Student: The target is aldoketomutase from a bacterium, also known as glyoxalase I, an enzyme that helps clear toxic methylglyoxal. The binder is a 64-residue minibinder built from helices. How does the starting design sit on the target?
Target sequence: MSYLWTTIKVKDFEESIEFYQEIVGLELQRKFEAGPEREIAFLAAAAGETEVELITDQGKENVDIGSDISLGFEIDSVAKKIEFLKEKGIKIESGPVAPNPEIEFFYVLDPNGVKIQFVENK
Starting binder sequence: SDDDEDDLFLMFVRAAGHMARDPERNFSKEVIDALIERARENLSSKYADEFIRVLRNMLRQLFQ

Predicted structure:
């Protein structure tokens, strides 16, 4: 059994792809047209890894589930990531927090309001 | 309804998009033919034709 993907319905497709590529550091695996004014993209840390699926959603009100869900991504250094994000103009939503010497993390929001947790395992 | 059929159409496209994680393993001619047949069985002609168009564009991109 594998955890295949998480799906995020997005309003701005290109902005969301840019965030997950440049800010999170995922690689675009594949991108397809999915009908009129609808596109689908799949991003992952590497081929074969669990994917983030982005789908354009032009016509429906979104349910705000971002505050009750977060996506966690491992990073090499919280301090360096925060420095990078500040240079990119990305606001730190909360943290950093180190509940013990082995882990440190902080949160940002994606362009859709989904919480993104960056985690350093020391 | 049109909303229900649009959701089913999207489910077919998403399934094909996920199969594209390993296209050489997942897209034999037999599987492609079966996927097209399933779309024609479950979608109206309009939505099935659109799915086939999307699927063929996807395959062209993957196997170019």
């Amino acid at each position: 059994m594998s955890y295949l993907w998480t799906t995020i319905k997005v309003k701005d497709f290109e902005e969301s792809i840019e965030f997950y590529q440049e800010i999170v550091g995922l690689e675009l695996q594949r991108k397809f047209e999915a009908g009129p004014e609808r596109e689908i993209a799949f991003l992952a840390a590497a081929a074969g890894e669990t994917e983030v699926e982005l789908i354009t959603d032009q016509g429906k009100e979104n349910v705000d589930i971002g505050s009750d869900i977060s996506l966690g991504f491992e990073i090499d250094s919280v301090a360096k990531k925060i420095e990078f994000l500040k240079e990119k103009g990305i606001k730190i939503e909360s943290g950093p927090v180190a509940p013990n010497p082995e882990i440190e993390f902080f949160y940002v929001l994606d362009p859709n309001g989904v919480k993104i947790q960056f985690v350093e395992n020391k | 309804s049109d909303d229900d059929e649009d959701d089913l159409f999207l489910m077919f496209v998403r399934a094909a998009g996920h199969m594209a994680r390993d296209p050489e393993r997942n897209f034999s001619k037999e599987v492609i033919d079966a996927l097209i047949e399933r779309a024609r069985e479950n979608l109206s002609s309009k939505y099935a034709d659109e799915f086939i168009r999307v699927l063929r564009n996807m395959l062209r991109q993957l196997f170019q």

Tutor: The prediction doesn't settle on one way of docking it, so no contact can be named with any trust. Both the structures and the verdicts on binding come from computation; nobody has measured any of them. Each new design is compared with the parent sequence, meaning the best one so far, which for now is this starting design.

Student: The first change is D6S, near the start of the binder's helix 1. For my report, what is its expected effect on binding?

Tutor: Expected to have no effect. An acidic side chain becomes a small, neutral, polar one. Neither version docks in a settled way, so the contacts can't say why the charge seems dispensable here. The parent sequence stays as it is.

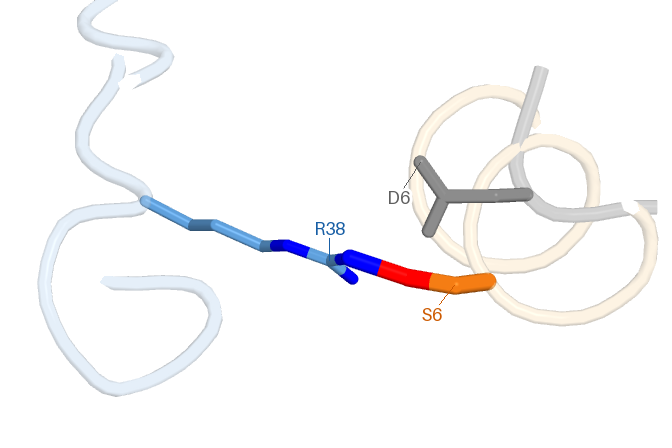
Close-up of D6S, with the old side chain in gray, the new one in orange and target residue R38 in blue. Here and below, any dashes link polar atoms that lie close in one sampled model; the text follows the consensus of the predictions, so the two can differ.

Student: The next design pairs H18M, in helix 1, with M58L, in helix 3. Should the pair go into the affinity-maturation round?

Tutor: No; it seems to undermine binding. H18M swaps a polar aromatic ring for a flexible, greasy chain, while M58L only reshapes a greasy one. With no dependable pose before or after, the loss can't be pinned on either change. Neither is kept.

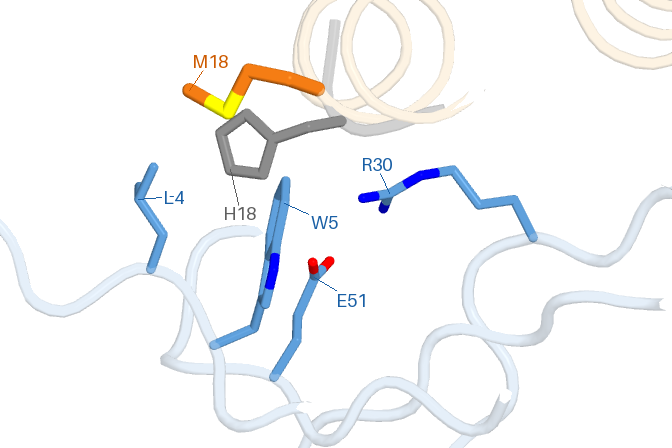
Close-up of H18M with target residues L4, W5, R30 and E51.

Student: What happens to binding of the target when the binder carries A20M in helix 1 and A48V in helix 3?

Tutor: Binding probably deteriorates. Both changes enlarge a small alanine, A20M by much more. Crowding is possible, but the docking is unsettled in both versions, so that remains a guess. The parent sequence keeps both alanines.

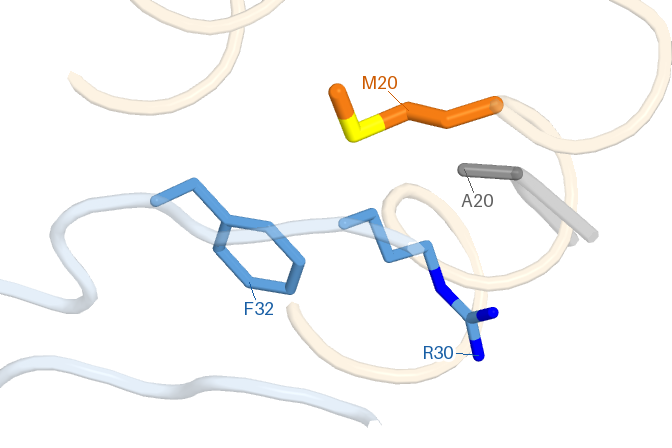
Close-up of A20M with target residues R30 and F32.

Student: After G17M in helix 1 and L62V in helix 3, does the binder bind the target more or less avidly?

Tutor: Less avidly, it seems. G17M puts a long side chain where glycine has none, and L62V trims a greasy one. No reliable contacts show which matters, and the parent sequence carries on without them.

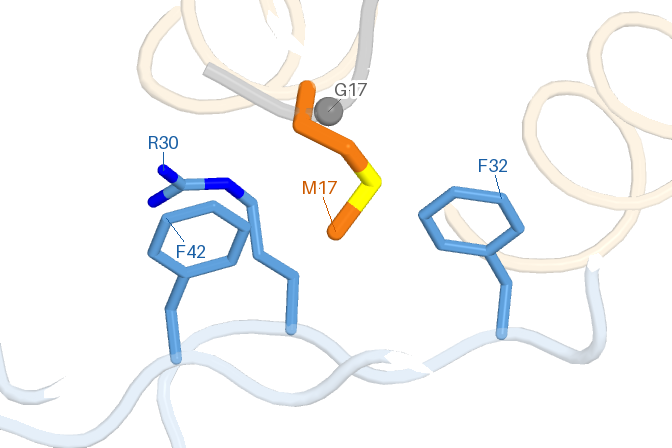
Close-up of G17M with target residues R30, F32 and F42.

Student: Now R14K, in helix 1, together with M58L again. What effect on binding should I report?

Tutor: Expected to diminish binding. R14K keeps the positive charge but changes the group that carries it; M58L keeps a greasy side chain. M58L has now been in two weaker designs, but always with a partner, so its own share is unknown. There is still no settled pose to consult, and both changes are dropped.

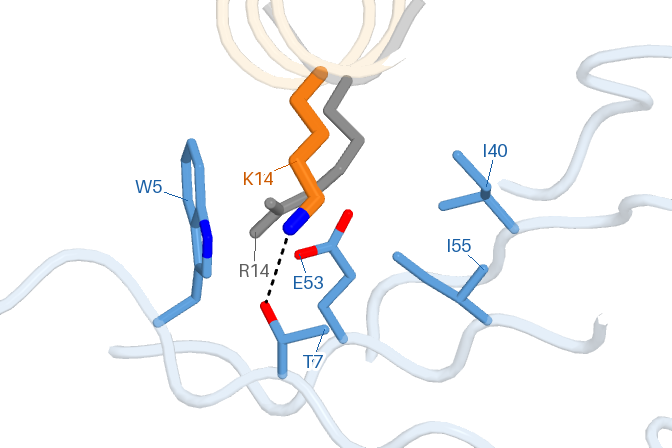
Close-up of R14K with target residues W5, T7, I40, E53 and I55.

Student: Would you put L10Y and G17W, both in helix 1, into the affinity-maturation round?

Tutor: No; predicted binding seems to suffer. Each change brings in a large aromatic ring, and G17W is the bigger jump. Bulk at position 17 may be unwelcome, as it also featured in the weaker G17M design, but both times a second change came along. The parent sequence stays.

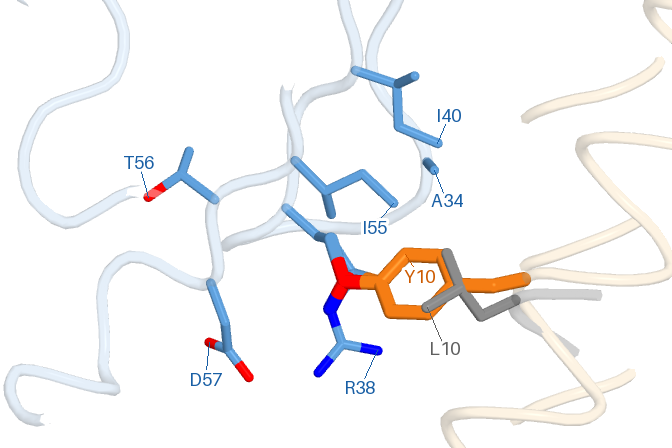
Close-up of L10Y with target residues A34, R38, I40, I55, T56 and D57.

Student: What happens to binding when the binder carries D6E alone?

Tutor: Binding probably deteriorates. The acid stays and its side chain grows slightly longer. That is puzzling beside D6S, which removed the charge at no predicted cost, and without a trustworthy pose the contacts offer no explanation. D6 remains.

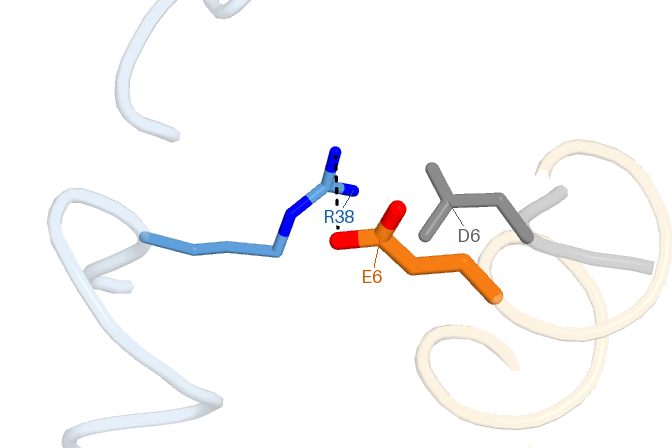
Close-up of D6E with target residue R38.

Student: With F9V and R14L, both in helix 1, is the binding more or less avid?

Tutor: Less avid, by the prediction. F9V shrinks an aromatic side chain, and R14L replaces a positive charge with a greasy group. The pose is unsettled on both sides of the comparison, so the blame can't be divided. Neither change is carried forward.

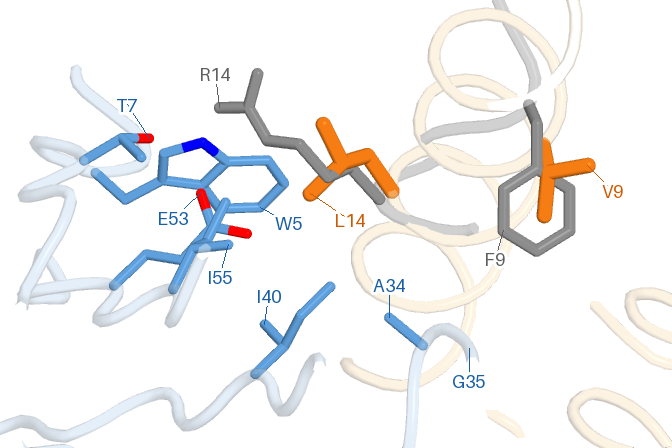
Close-up of F9V and R14L with target residues W5, T7, A34, G35, I40, E53 and I55.

Student: Next come R14D and R21L, again in helix 1. What is the expected effect?

Tutor: Expected to diminish binding. R14D reverses a charge and R21L removes one, so the helix loses two positive charges and gains a negative one. Whether the target feels that directly can't be read from an unsettled pose. The parent sequence keeps both arginines.

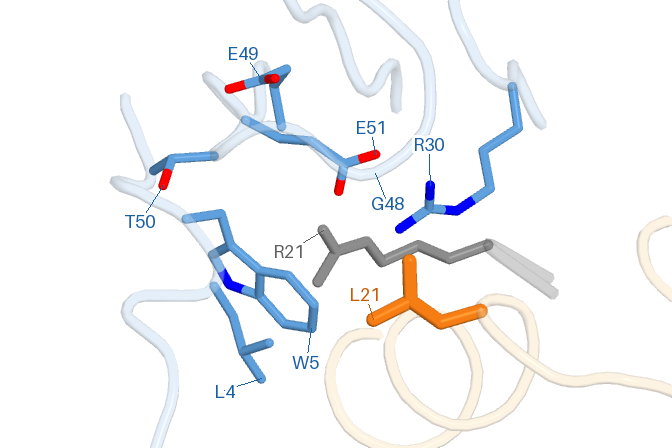
Close-up of R21L with target residues L4, W5, R30, G48, E49, T50 and E51.

Student: Should R14F, in helix 1, and R53N, in helix 3, go into the next round?

Tutor: No; together they seem to undermine binding. Both take away a positive charge, one for an aromatic ring and the other for a neutral polar group. Lysine, leucine, aspartate and phenylalanine at position 14 have now all appeared in weaker designs, though never alone. No contacts can be trusted here, and both changes are left out.

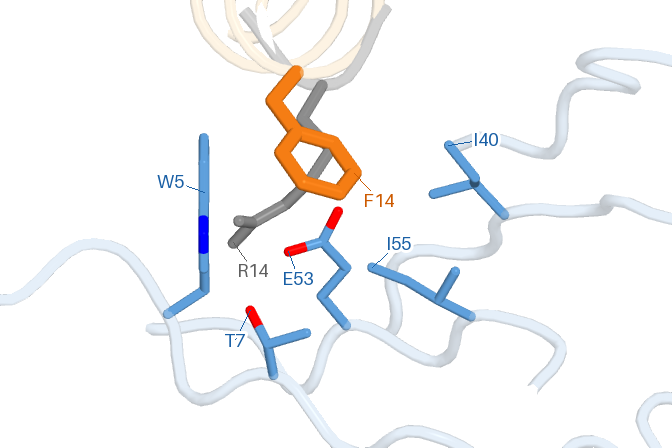
Close-up of R14F with target residues W5, T7, I40, E53 and I55.

Student: What happens to binding with D7E, in helix 1, and V54L, in helix 3?

Tutor: Binding probably improves, and both changes join the parent sequence. The prediction now settles on a pose. In it, L54 packs against the target's E33 and A34, while E7 has no lasting contact with the target. Leucine's extra reach may help, but the changes came together, so neither earns sole credit.

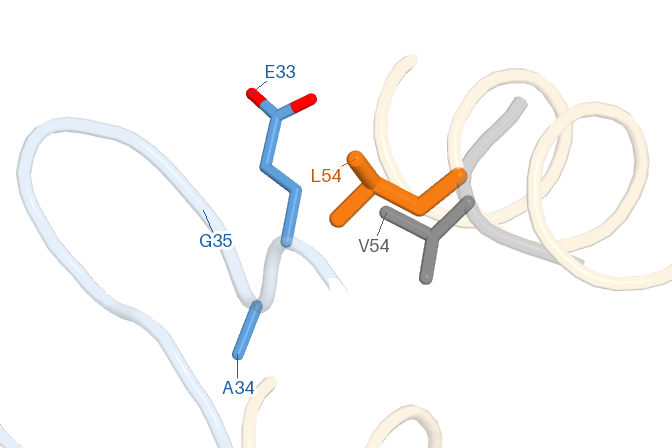
Close-up of V54L with target residues E33, A34 and G35.

Student: On that new parent sequence, G17A adds a single methyl group in helix 1. Is binding more or less avid?

Tutor: Much more avid, it seems, and G17A is kept. The backbone at position 17 hydrogen-bonds to the target's R30 before and after. What is new is that A17 packs on F32, I40 and F42. A small greasy group probably suits this spot, in keeping with the poorer designs that had methionine or tryptophan there.

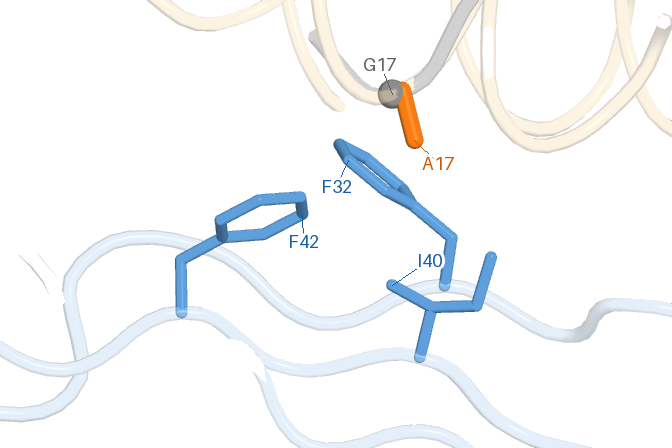
Close-up of G17A with target residues F32, I40 and F42.

Student: R14L returns, this time alone. What should my report say about its effect?

Tutor: Expected to diminish binding, by a large margin. R14 hydrogen-bonds to the target's T7, forms a salt bridge with E53 and packs on I55. L14 packs only on I40. Leucine has no charge to pair with E53, which probably accounts for much of the loss. R14 stays.

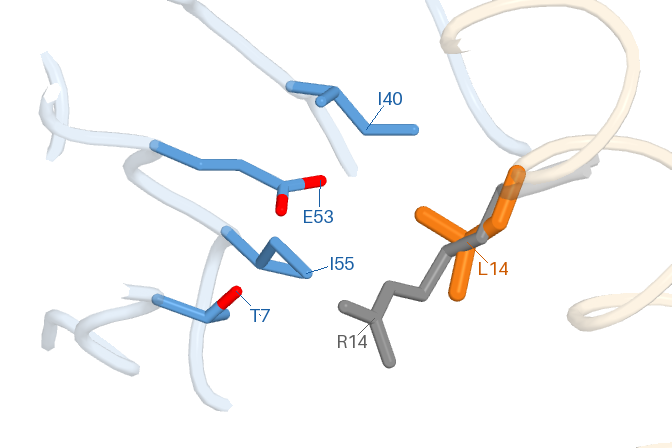
Close-up of R14L with target residues T7, I40, E53 and I55.

Student: Is Q61S, in helix 3, worth taking into the affinity-maturation round?

Tutor: No; predicted binding seems to drop. Q61's side chain hydrogen-bonds to the backbone of the target's K31 and packs on F32. S61 is left with only a slight touch on F32. Serine is polar too, but probably too short to do the same work. The parent sequence keeps Q61.

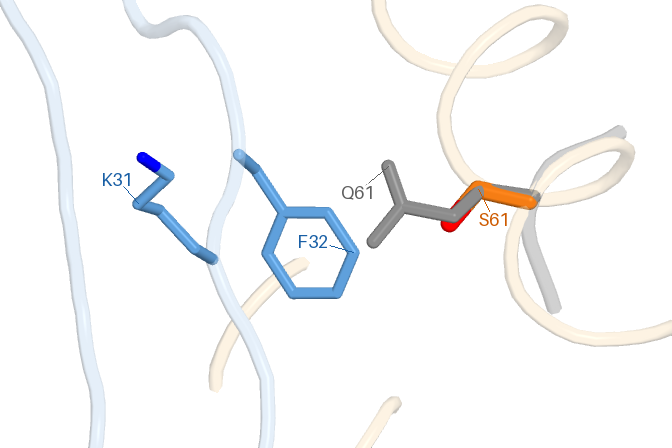
Close-up of Q61S with target residues K31 and F32.

Student: What happens when the binder carries R21P, in helix 1, and R53H, in helix 3?

Tutor: Binding probably deteriorates badly. R21 forms a salt bridge with the target's E51, hydrogen-bonds through its side chain to the backbone of G48 and E49, and packs on L4, W5, R30 and E51, despite the like charge of R30. R53 pairs with E33. With both changes, the docking is no longer settled. Proline tends to disrupt helices, a likely factor, though R53H can't be cleared. Both are rejected.

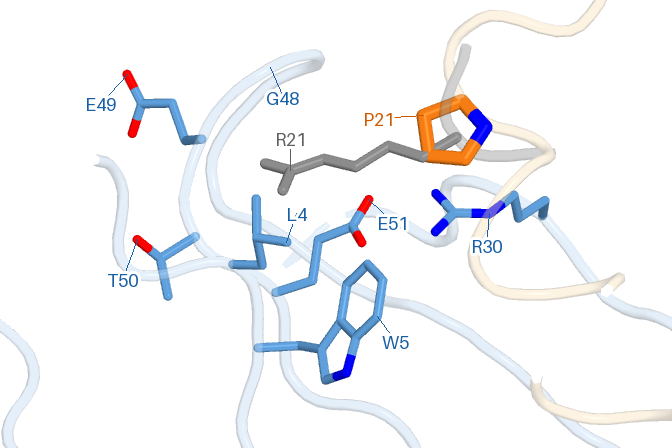
Close-up of R21P with target residues L4, W5, R30, G48, E49, T50 and E51.

Student: After E50T and R53K, both in helix 3, how avidly does the binder hold the target?

Tutor: Far less avidly, it seems. E50 sits near the target's E33, a like charge, so losing it might look helpful. But R53's salt bridge with E33 goes too, and neither T50 nor K53 keeps a steady contact. Elsewhere, R14 loses T7 but gains I40, A17 loses I40, and L54 loses E33. Lysine is also positive, so charge alone probably isn't enough at position 53. The parent sequence is unchanged.

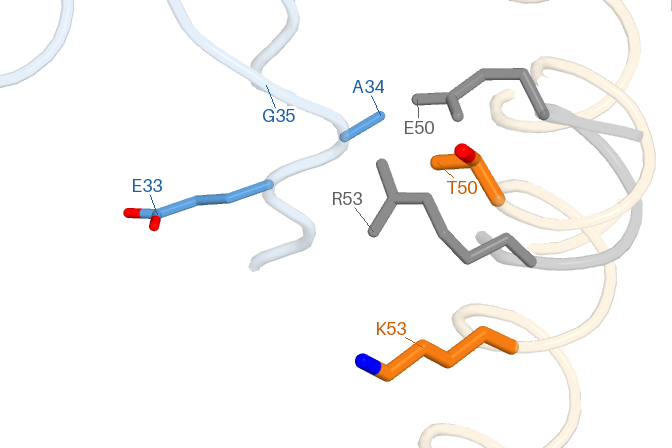
Close-up of E50T and R53K with target residues E33, A34 and G35.

Student: F9R and L10F are neighbors in helix 1. What is their expected effect on binding?

Tutor: Expected to enhance binding, so both enter the parent sequence. F9 and L10 make only slight contacts. R9's side chain hydrogen-bonds to the backbone of the target's A34, though it sits near the like-charged R38. F10 packs on A34, R38, I40 and I55. E7 also gains a salt bridge with R38, R14 shifts its packing from I55 to I40, and E50 is no longer close to E33. The broad aromatic ring probably helps, but the pair was never split.

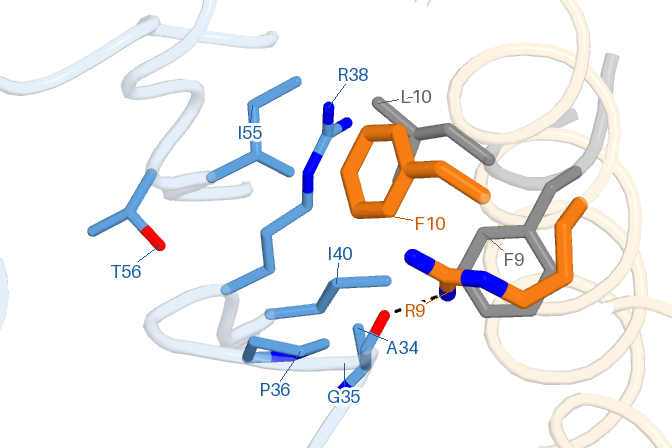
Close-up of F9R and L10F with target residues A34, G35, P36, R38, I40, I55 and T56.

Student: Should Q61F and L62M, side by side in helix 3, go forward?

Tutor: No; they seem to undermine binding severely. Q61 loses its hydrogen bond to K31's backbone, and both positions lose their packing on the target's F32. F10 also loses A34, A17 loses I40 and A20 loses F32, while R14 gains I55. Phenylalanine can't replace glutamine's side-chain hydrogen bond, a probable part of the cost. Neither change is kept.

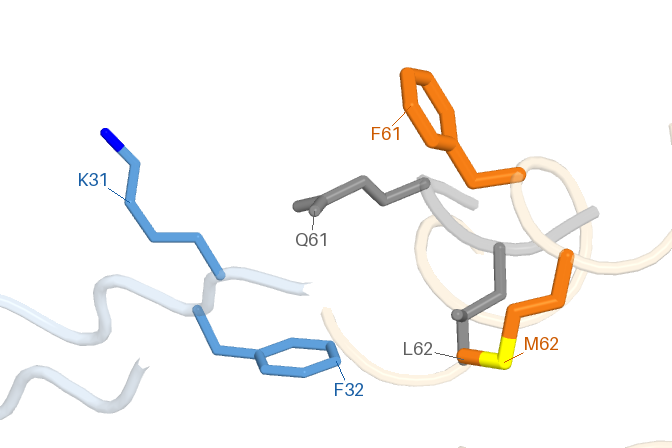
Close-up of Q61F and L62M with target residues K31 and F32.

Student: And what happens to binding with F10W and R14D in helix 1?

Tutor: Binding probably deteriorates sharply, so the parent sequence stands. W10 still packs on the target's A34, R38 and I55 but loses I40. D14 loses the hydrogen bond to T7, the packing on I40 and the salt bridge with E53, and now sits near that like-charged residue. Repulsion there is a likely cause, though F10W may contribute.

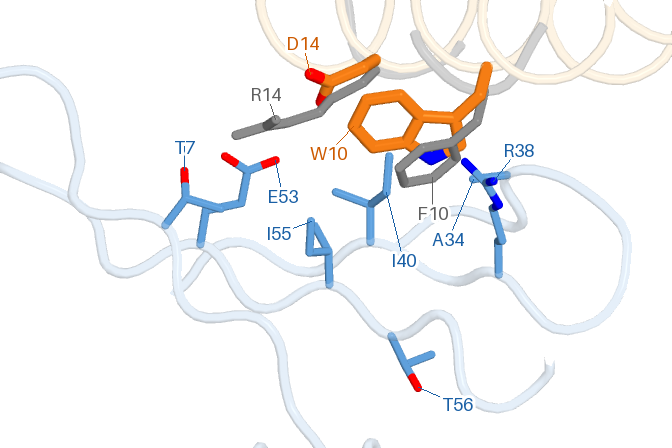
Close-up of F10W and R14D with target residues T7, A34, R38, I40, E53, I55 and T56.

Student: So which sequence comes out best overall?

Tutor: The one carrying D7E, V54L, G17A, F9R and L10F, with a settled pose and predicted binding far better than the starting design's.
Best binder sequence: SDDDEDELRFMFVRAAAHMARDPERNFSKEVIDALIERARENLSSKYADEFIRLLRNMLRQLFQ

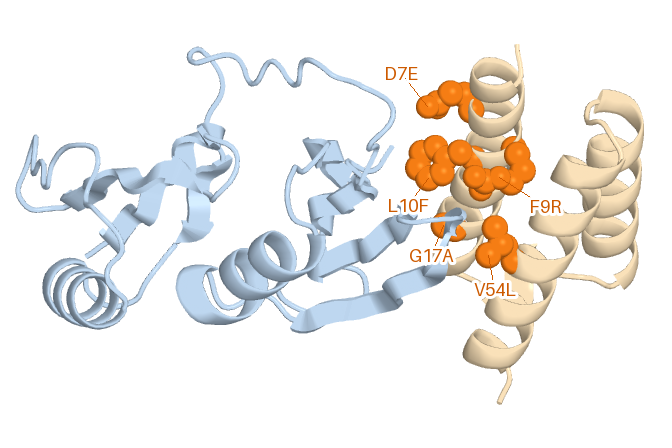
The whole final complex, with the target in pale blue, the binder in pale orange and the side chains that differ from the start as orange spheres.

Student: What does this target want from a binder, then?

Tutor: The predictions favor two helices that combine greasy packing with well-placed charges. In helix 1, keep arginine at 14 to meet the target's T7, I40 and E53; leucine alone was predicted to be far worse, and every paired replacement also lost ground. Keep position 17 small: alanine alone brought a large predicted gain, while the larger side chains came only in weaker pairs. Phenylalanine at 10 suits the patch of A34, R38, I40 and I55, and R9 reaches A34's backbone, but their gain is shared. R21 serves L4, R30, G48, E49 and E51, and its replacements failed only in company.

In helix 3, favor glutamine at 61 for K31's backbone and F32, since serine alone was predicted to be worse. Leucine at 62 also packs on F32, and L54 covers E33 and A34. Arginine at 53 pairs with E33; asparagine, histidine and lysine all appeared in weaker designs, but always with another change.

Avoid an acid at 14, facing E53, and bulk at 17. Be cautious at position 6: D6 pairs with R38 in the final model, yet the early tests there, made without a settled pose, don't show how much that matters.